# Shaping a nanobody against a bacterial sorting domain

The target is a secretion system C-terminal sorting domain-containing protein from Ignavibacteriales: MYAVLDQENAITEIHEDNNKGYNILGVSPVLGLEDAANILPEDYALYQSYPNPFNPSTTIKYSIPNSDIVNIKVFDILGREVAVLLNEYKPAGTYNIEFNASRFASGVYFYQLHSGNFVETKKMVLLK

The starting binder is a nanobody: QVQLVESGGGLVQPGGSLRLSCAASGSISSLDVVGWYRQAPGEQRESVASMTDDGILIYADSVKGRFTISRDNAKNTVALQMNSLKPEDTAVYYCHAVRPRRSRIVNYWGQGTQVTVSS

Folding the sequences together gives this model.
Amino acid sequence: MYAVLDQENAITEIHEDNNKGYNILGVSPVLGLEDAANILPEDYALYQSYPNPFNPSTTIKYSIPNSDIVNIKVFDILGREVAVLLNEYKPAGTYNIEFNASRFASGVYFYQLHSGNFVETKKMVLLK
Amino acid sequence: QVQLVESGGGLVQPGGSLRLSCAASGSISSLDVVGWYRQAPGEQRESVASMTDDGILIYADSVKGRFTISRDNAKNTVALQMNSLKPEDTAVYYCHAVRPRRSRIVNYWGQGTQVTVSS
Repeated sequence: MYAVLDQENAITEIHEDNNKGYNILGVSPVLGLEDAANILPEDYALYQSYPNPFNPSTTIKYSIPNSDIVNIKVFDILGREVAVLLNEYKPAGTYNIEFNASRFASGVYFYQLHSGNFVETKKMVLLK
Repeated sequence: QVQLVESGGGLVQPGGSLRLSCAASGSISSLDVVGWYRQAPGEQRESVASMTDDGILIYADSVKGRFTISRDNAKNTVALQMNSLKPEDTAVYYCHAVRPRRSRIVNYWGQGTQVTVSS
């Protein structure tokens, strides 16, 4: 690994994983093809669940750039909380979590990620 | 703030048709879900039809095949075409919309329009 310590980043790089530049702290050398090291996310993200529409299960992908408590809740269309999928500490990273709605009625549901000051809500449609 | 105003209700004979319309005061394209609920006397308000902003349609089983929801983003309207009406469809019909905000899921409701199906 080379020691390119520049505020901008390492550049870097390459493939699908891109040149997002992660200039976090420390010297984390960046290689051409991303090496075996895991790539930490640069930003919070809440992705569209897949599949959607779903029956009865869907997978919610999210990313957190800082290790912290992660809370994921599900609400029905009227804004009532109907499930808590996660409420625990997670290291920075990208994750998947499954929502099994076999006991829920068809309809629109919202899932919400809260970690630190980041809050984002997306919708998913259960069609049984 | 979104305000919803329904129109098109009335009295109709069984087997007849009505078209409900809902005018929105804000951009309807910014709403995640639009739809119609109904409430008969003494009953809970129930979903009739909903449409997501990416076009997924959800109908109550009791109205499938008879009712059609549509939206016109340019006119900021949501419509419900109701065909083959039955006495059981008698209710106050409410236009409904949902906009999630950061940590909240905001619901908007119209004032309702009466639909009466009676011979």

The site spans several target strands and their loops. Target Phe75, Ile77, Leu78 and Phe110 meet the binder's CDR3, target Val125 and Leu127 meet CDR2, and target Lys123 pairs with aspartates from CDR1 and CDR2. Numbering runs sequentially along each chain, not by an antibody scheme.

Every structure and change in binding described here is computed rather than measured.

## CDR3 along the target's loop and strands

The first step scores N107V, and the verdict is a predicted loss. Binder Asn107 rests against target Leu78 and hydrogen-bonds to the backbone of target Ile77. Valine keeps the packing but cannot make the bond, and binder Asp32 also stops packing against target Lys123.

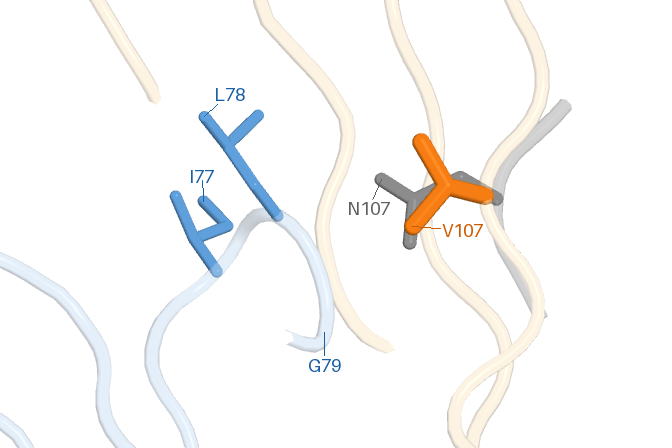
N107V beside target Ile77, Leu78 and Gly79, with the old side chain gray, the new one orange and target residues blue. Here and below, any dashes link polar atoms that lie close in one sampled model; the discussion ignores those that don't recur across predictions.

The binder bearing S103N is predicted to engage the target about as tightly as the starting design. Binder Ser103 bonds through its backbone to target Gln112, whereas the asparagine here only grazes target Gln112 and Val119. Serine stays.

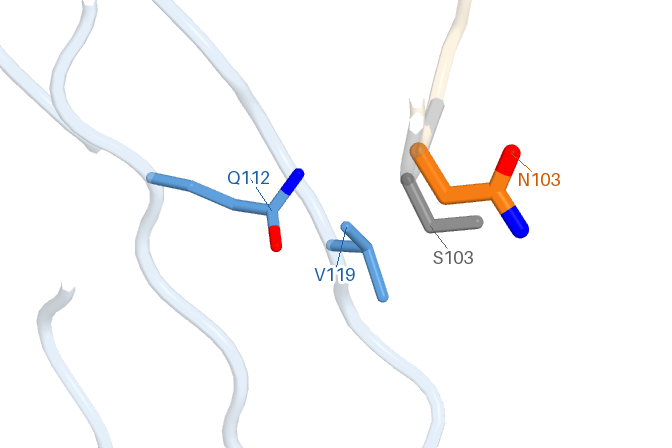
S103N with target Gln112 and Val119.

The predicted effect of S103R on binding is roughly neutral. Arginine preserves the backbone bond to target Gln112 and lies against target Val119, but the added contact brings no evident advantage, and the mutation is not kept.

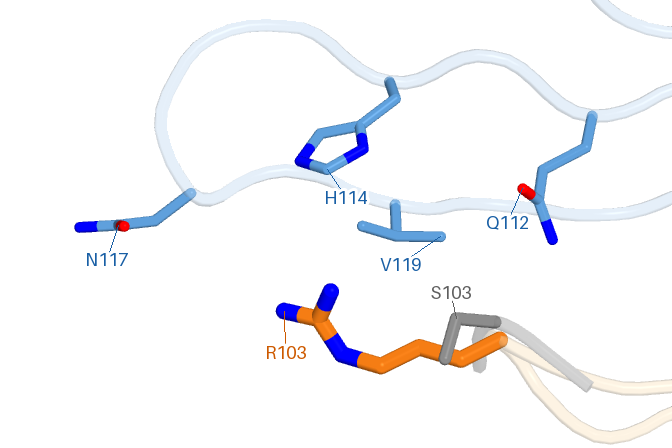
S103R with target Gln112, His114, Asn117 and Val119.

## The middle of the interface

For V98I, the computed verdict is a loss. Both side chains contact target Ile77 and Phe110, but with isoleucine, binder Val33 and Asn107 lose their contacts with target Ile77, and binder Pro100 leaves target Phe110. The extra carbon probably disturbs an already close fit.

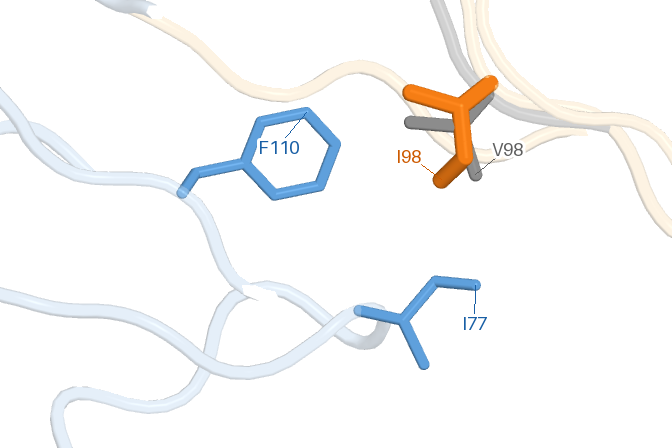
V98I with target Ile77 and Phe110, the old binder laid onto the new pose.

The binder bearing T52F is expected to hold the target far less tightly than the best design so far. Binder Thr52 sits against target Lys123. Phenylalanine also reaches target Val108 and Val125, while binder Val33 loses target Ile77. The ring may be too bulky here, even though it touches more of the target.

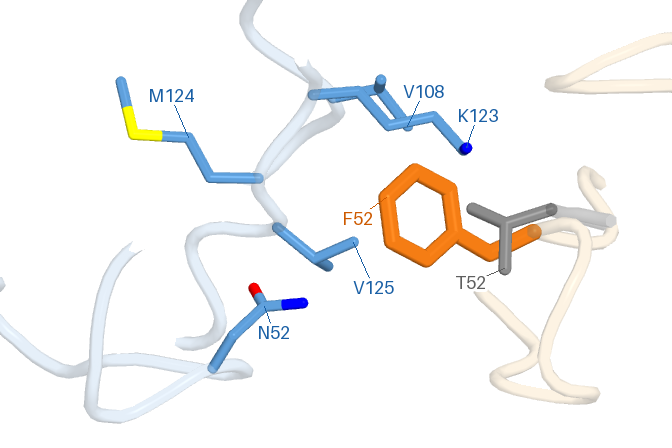
T52F with target Val108, Lys123 and Val125.

## The base and tip of CDR3

The modelled effect of N107G is about neutral, so asparagine stays. Glycine gives up both the bond to target Ile77 and the packing against target Leu78. The missing bond alone therefore cannot explain the N107V result; valine's branched shape may suit this position poorly.

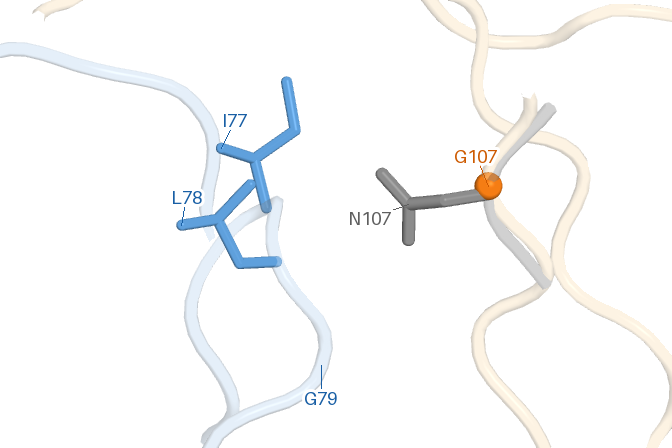
N107G with target Ile77, Leu78 and Gly79.

S103K receives a neutral verdict in the prediction and is set aside. Like arginine, lysine retains the backbone bond to target Gln112 and leans on target Val119. A long, positive side chain seems tolerated but unrewarded.

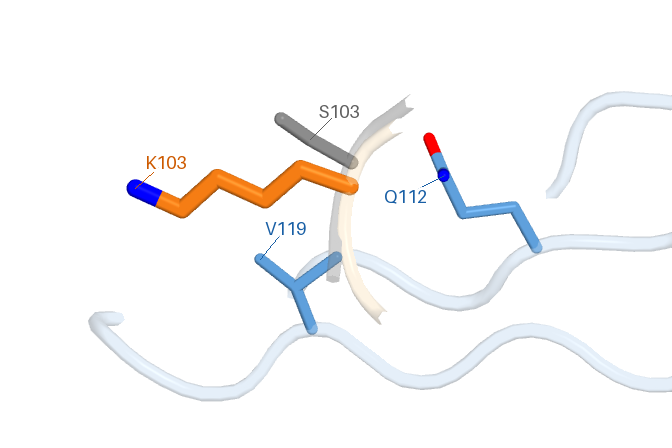
S103K with target Gln112 and Val119.

The binder bearing H96E is predicted to engage less tightly than the best design so far, still the starting sequence. Binder His96 packs against target Ile77, whereas glutamate only skims target Ile77 and Leu78. A charge beside these hydrocarbon side chains is probably costly, despite a new backbone bond from binder Arg101 to target Thr121.

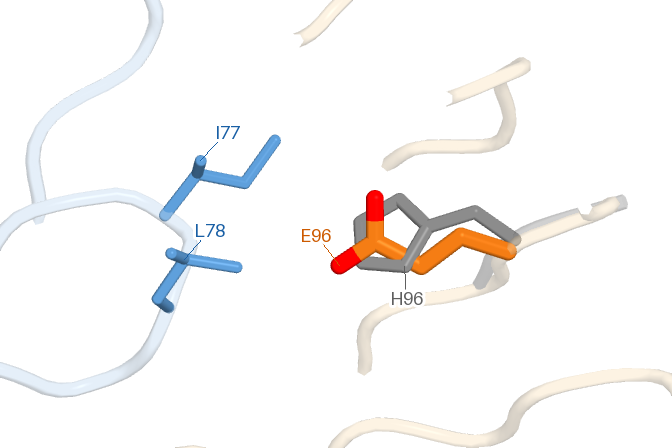
H96E with target Ile77 and Leu78.

The computed effect of R101I+S103N is favorable, and both mutations are carried forward. Neither arginine nor isoleucine at binder position 101 has a lasting target contact, and Asn103 makes the same backbone bond to target Gln112 as serine. The contacts do not explain the gain. Since S103N alone is neutral, R101I appears to contribute, independently or together with it.

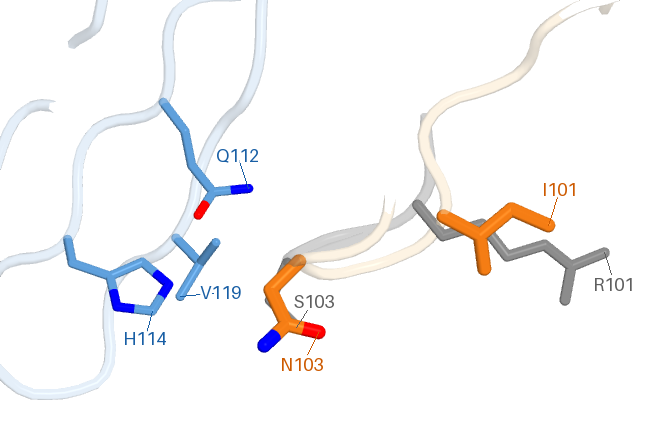
R101I+S103N with target Gln112, His114 and Val119.

## CDR1 and CDR2 against the strands

The verdict on I58V is a predicted gain, and valine joins the best design so far. Binder Ile58 contacts target Val125 and Leu127, while the shorter valine keeps only Leu127. A smaller hydrophobic group may settle more easily at this edge of the site.

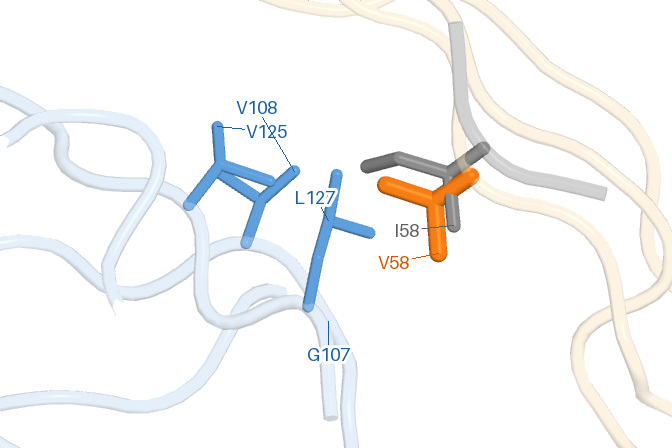
I58V with target Gly107, Val108, Val125 and Leu127.

With V33Y, the binder is expected to engage far less tightly. Binder Val33 nestles against target Ile77 and Val108, but tyrosine finds no stable contact. Binder Pro100 also loses target Thr121, and binder Asn107 its bond to target Ile77. The space seems too small for an aromatic ring.

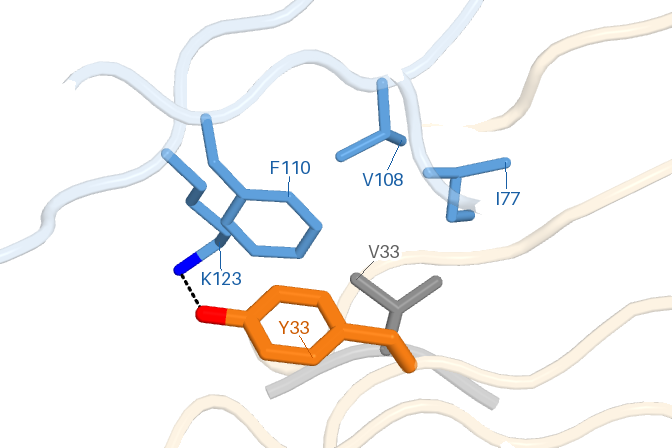
V33Y with target Ile77, Val108, Phe110 and Lys123.

The predicted effect of D53F is strongly detrimental. Binder Asp53 forms a salt bridge with target Lys123, which the uncharged phenylalanine merely brushes. Losing the charge pair is the likely cause, although the bond from binder Asn107 to target Ile77 disappears too.

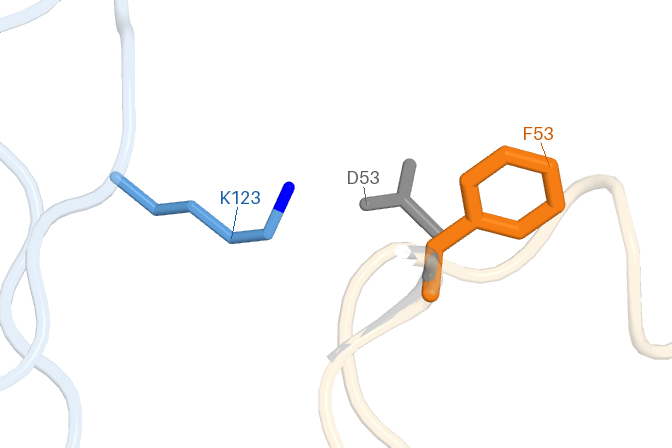
D53F with target Lys123.

## The flanks of the site

V58T+R104H scores as a predicted loss. Threonine resembles valine in shape but is polar, and packing against target Leu127 fades to a glancing contact. Binder position 104 hardly reaches target Gln112 with either side chain, while binder Arg102 loses its backbone bond to target Thr121. Polarity at position 58 is a plausible cause, but neither mutation is tested alone.

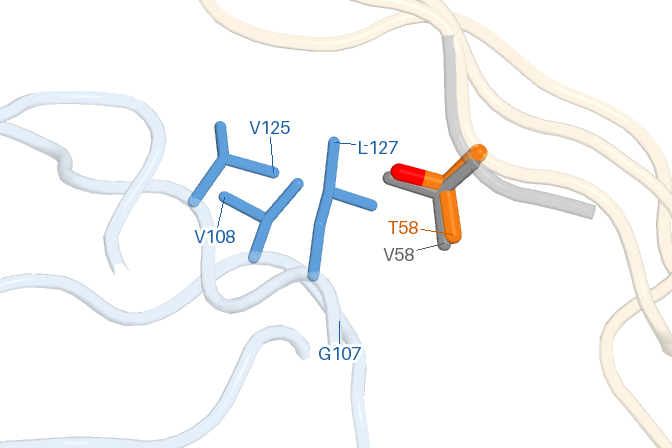
V58T with target Gly107, Val108, Val125 and Leu127.

The binder bearing I105Y+N107Q is modelled as binding far less tightly than the best design so far. Binder Ile105 fits against target Phe75, Gly79 and Phe110, of which tyrosine retains only Phe110. Binder Gln107 bonds to the backbone of target Leu78 instead of Ile77, and binder Asn103 trades its bond to target Gln112 for contact with target Val119. The larger residues may displace CDR3, though their shares cannot be separated.

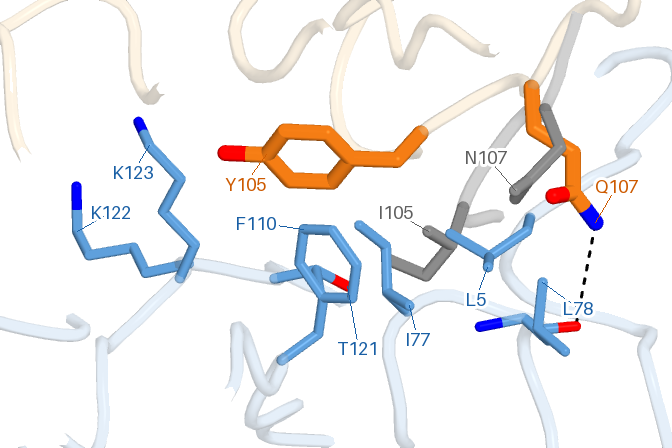
I105Y+N107Q with target Ile77, Leu78 and Phe110 among the residues drawn, the old binder laid onto the new pose.

## Around target Thr121 and Lys123

The computed effect of P100L is favorable, and leucine is kept. Binder Pro100 contacts target Phe110 and Thr121, whereas leucine retains only Thr121. Binder Arg102 loses its backbone bond to that threonine, but binder Asn103 now packs against target Val119 and bonds to its backbone, and binder Val58 reaches target Ser106. Removing proline's constraint may let CDR3 lie better along the strand.

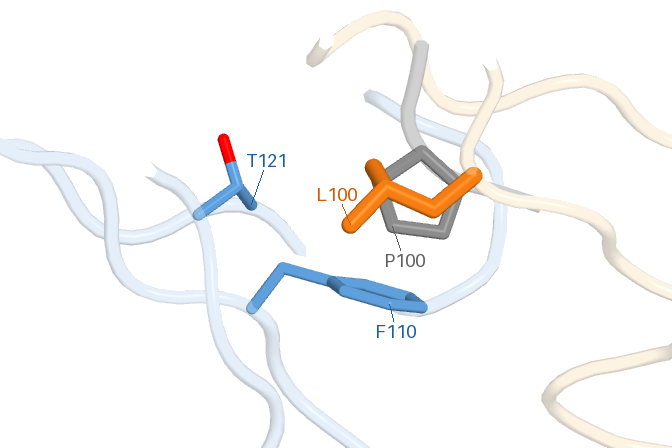
P100L with target Phe110 and Thr121.

For D32E, the predicted verdict is neutral, and aspartate stays. Both acids lie against target Lys123 and form a salt bridge with it; glutamate also touches target Phe110. Either length apparently serves to place the charge.

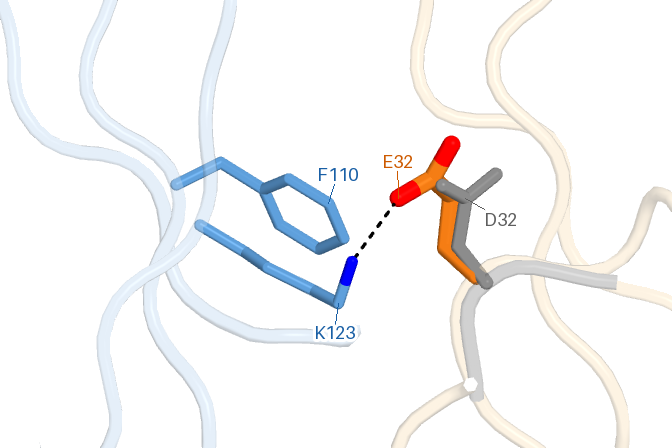
D32E with target Phe110 and Lys123.

## The whole interface

The best design overall carries I58V+P100L+R101I+S103N and is predicted to bind far better than the starting nanobody: QVQLVESGGGLVQPGGSLRLSCAASGSISSLDVVGWYRQAPGEQRESVASMTDDGILVYADSVKGRFTISRDNAKNTVALQMNSLKPEDTAVYYCHAVRLIRNRIVNYWGQGTQVTVSS

In its confidently modelled interface, binder Asn103 keeps the backbone bond to target Gln112, lies along target Val119, Glu120 and Thr121, and hydrogen-bonds to Val119 and Thr121.

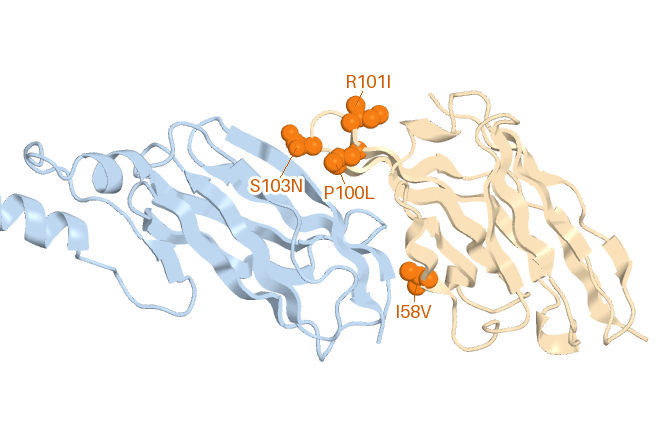
The final complex, with the target pale blue, the binder pale orange and side chains that differ from the start as orange spheres.

The predictions favor a close hydrophobic fit around target Ile77, Val108 and Phe110, supplied by binder Val33, Val98 and Ile105, with His96 alongside. Binder Trp109 covers target Leu78, and binder Ile56 meets target Pro53 and Val125, though neither position is varied. Target Lys123 appears to want acidic partners: aspartate at binder position 53 and either acid at 32.

Elsewhere in the binder, the predictions favor compact, nonpolar valine at 58, leucine over proline at 100, and Ile101 together with Asn103. Position 107 accepts asparagine or glycine more readily than valine. They disfavor aromatic rings at 33, 52 and 53, extra bulk at 98, glutamate at 96, and the pairs V58T+R104H and I105Y+N107Q.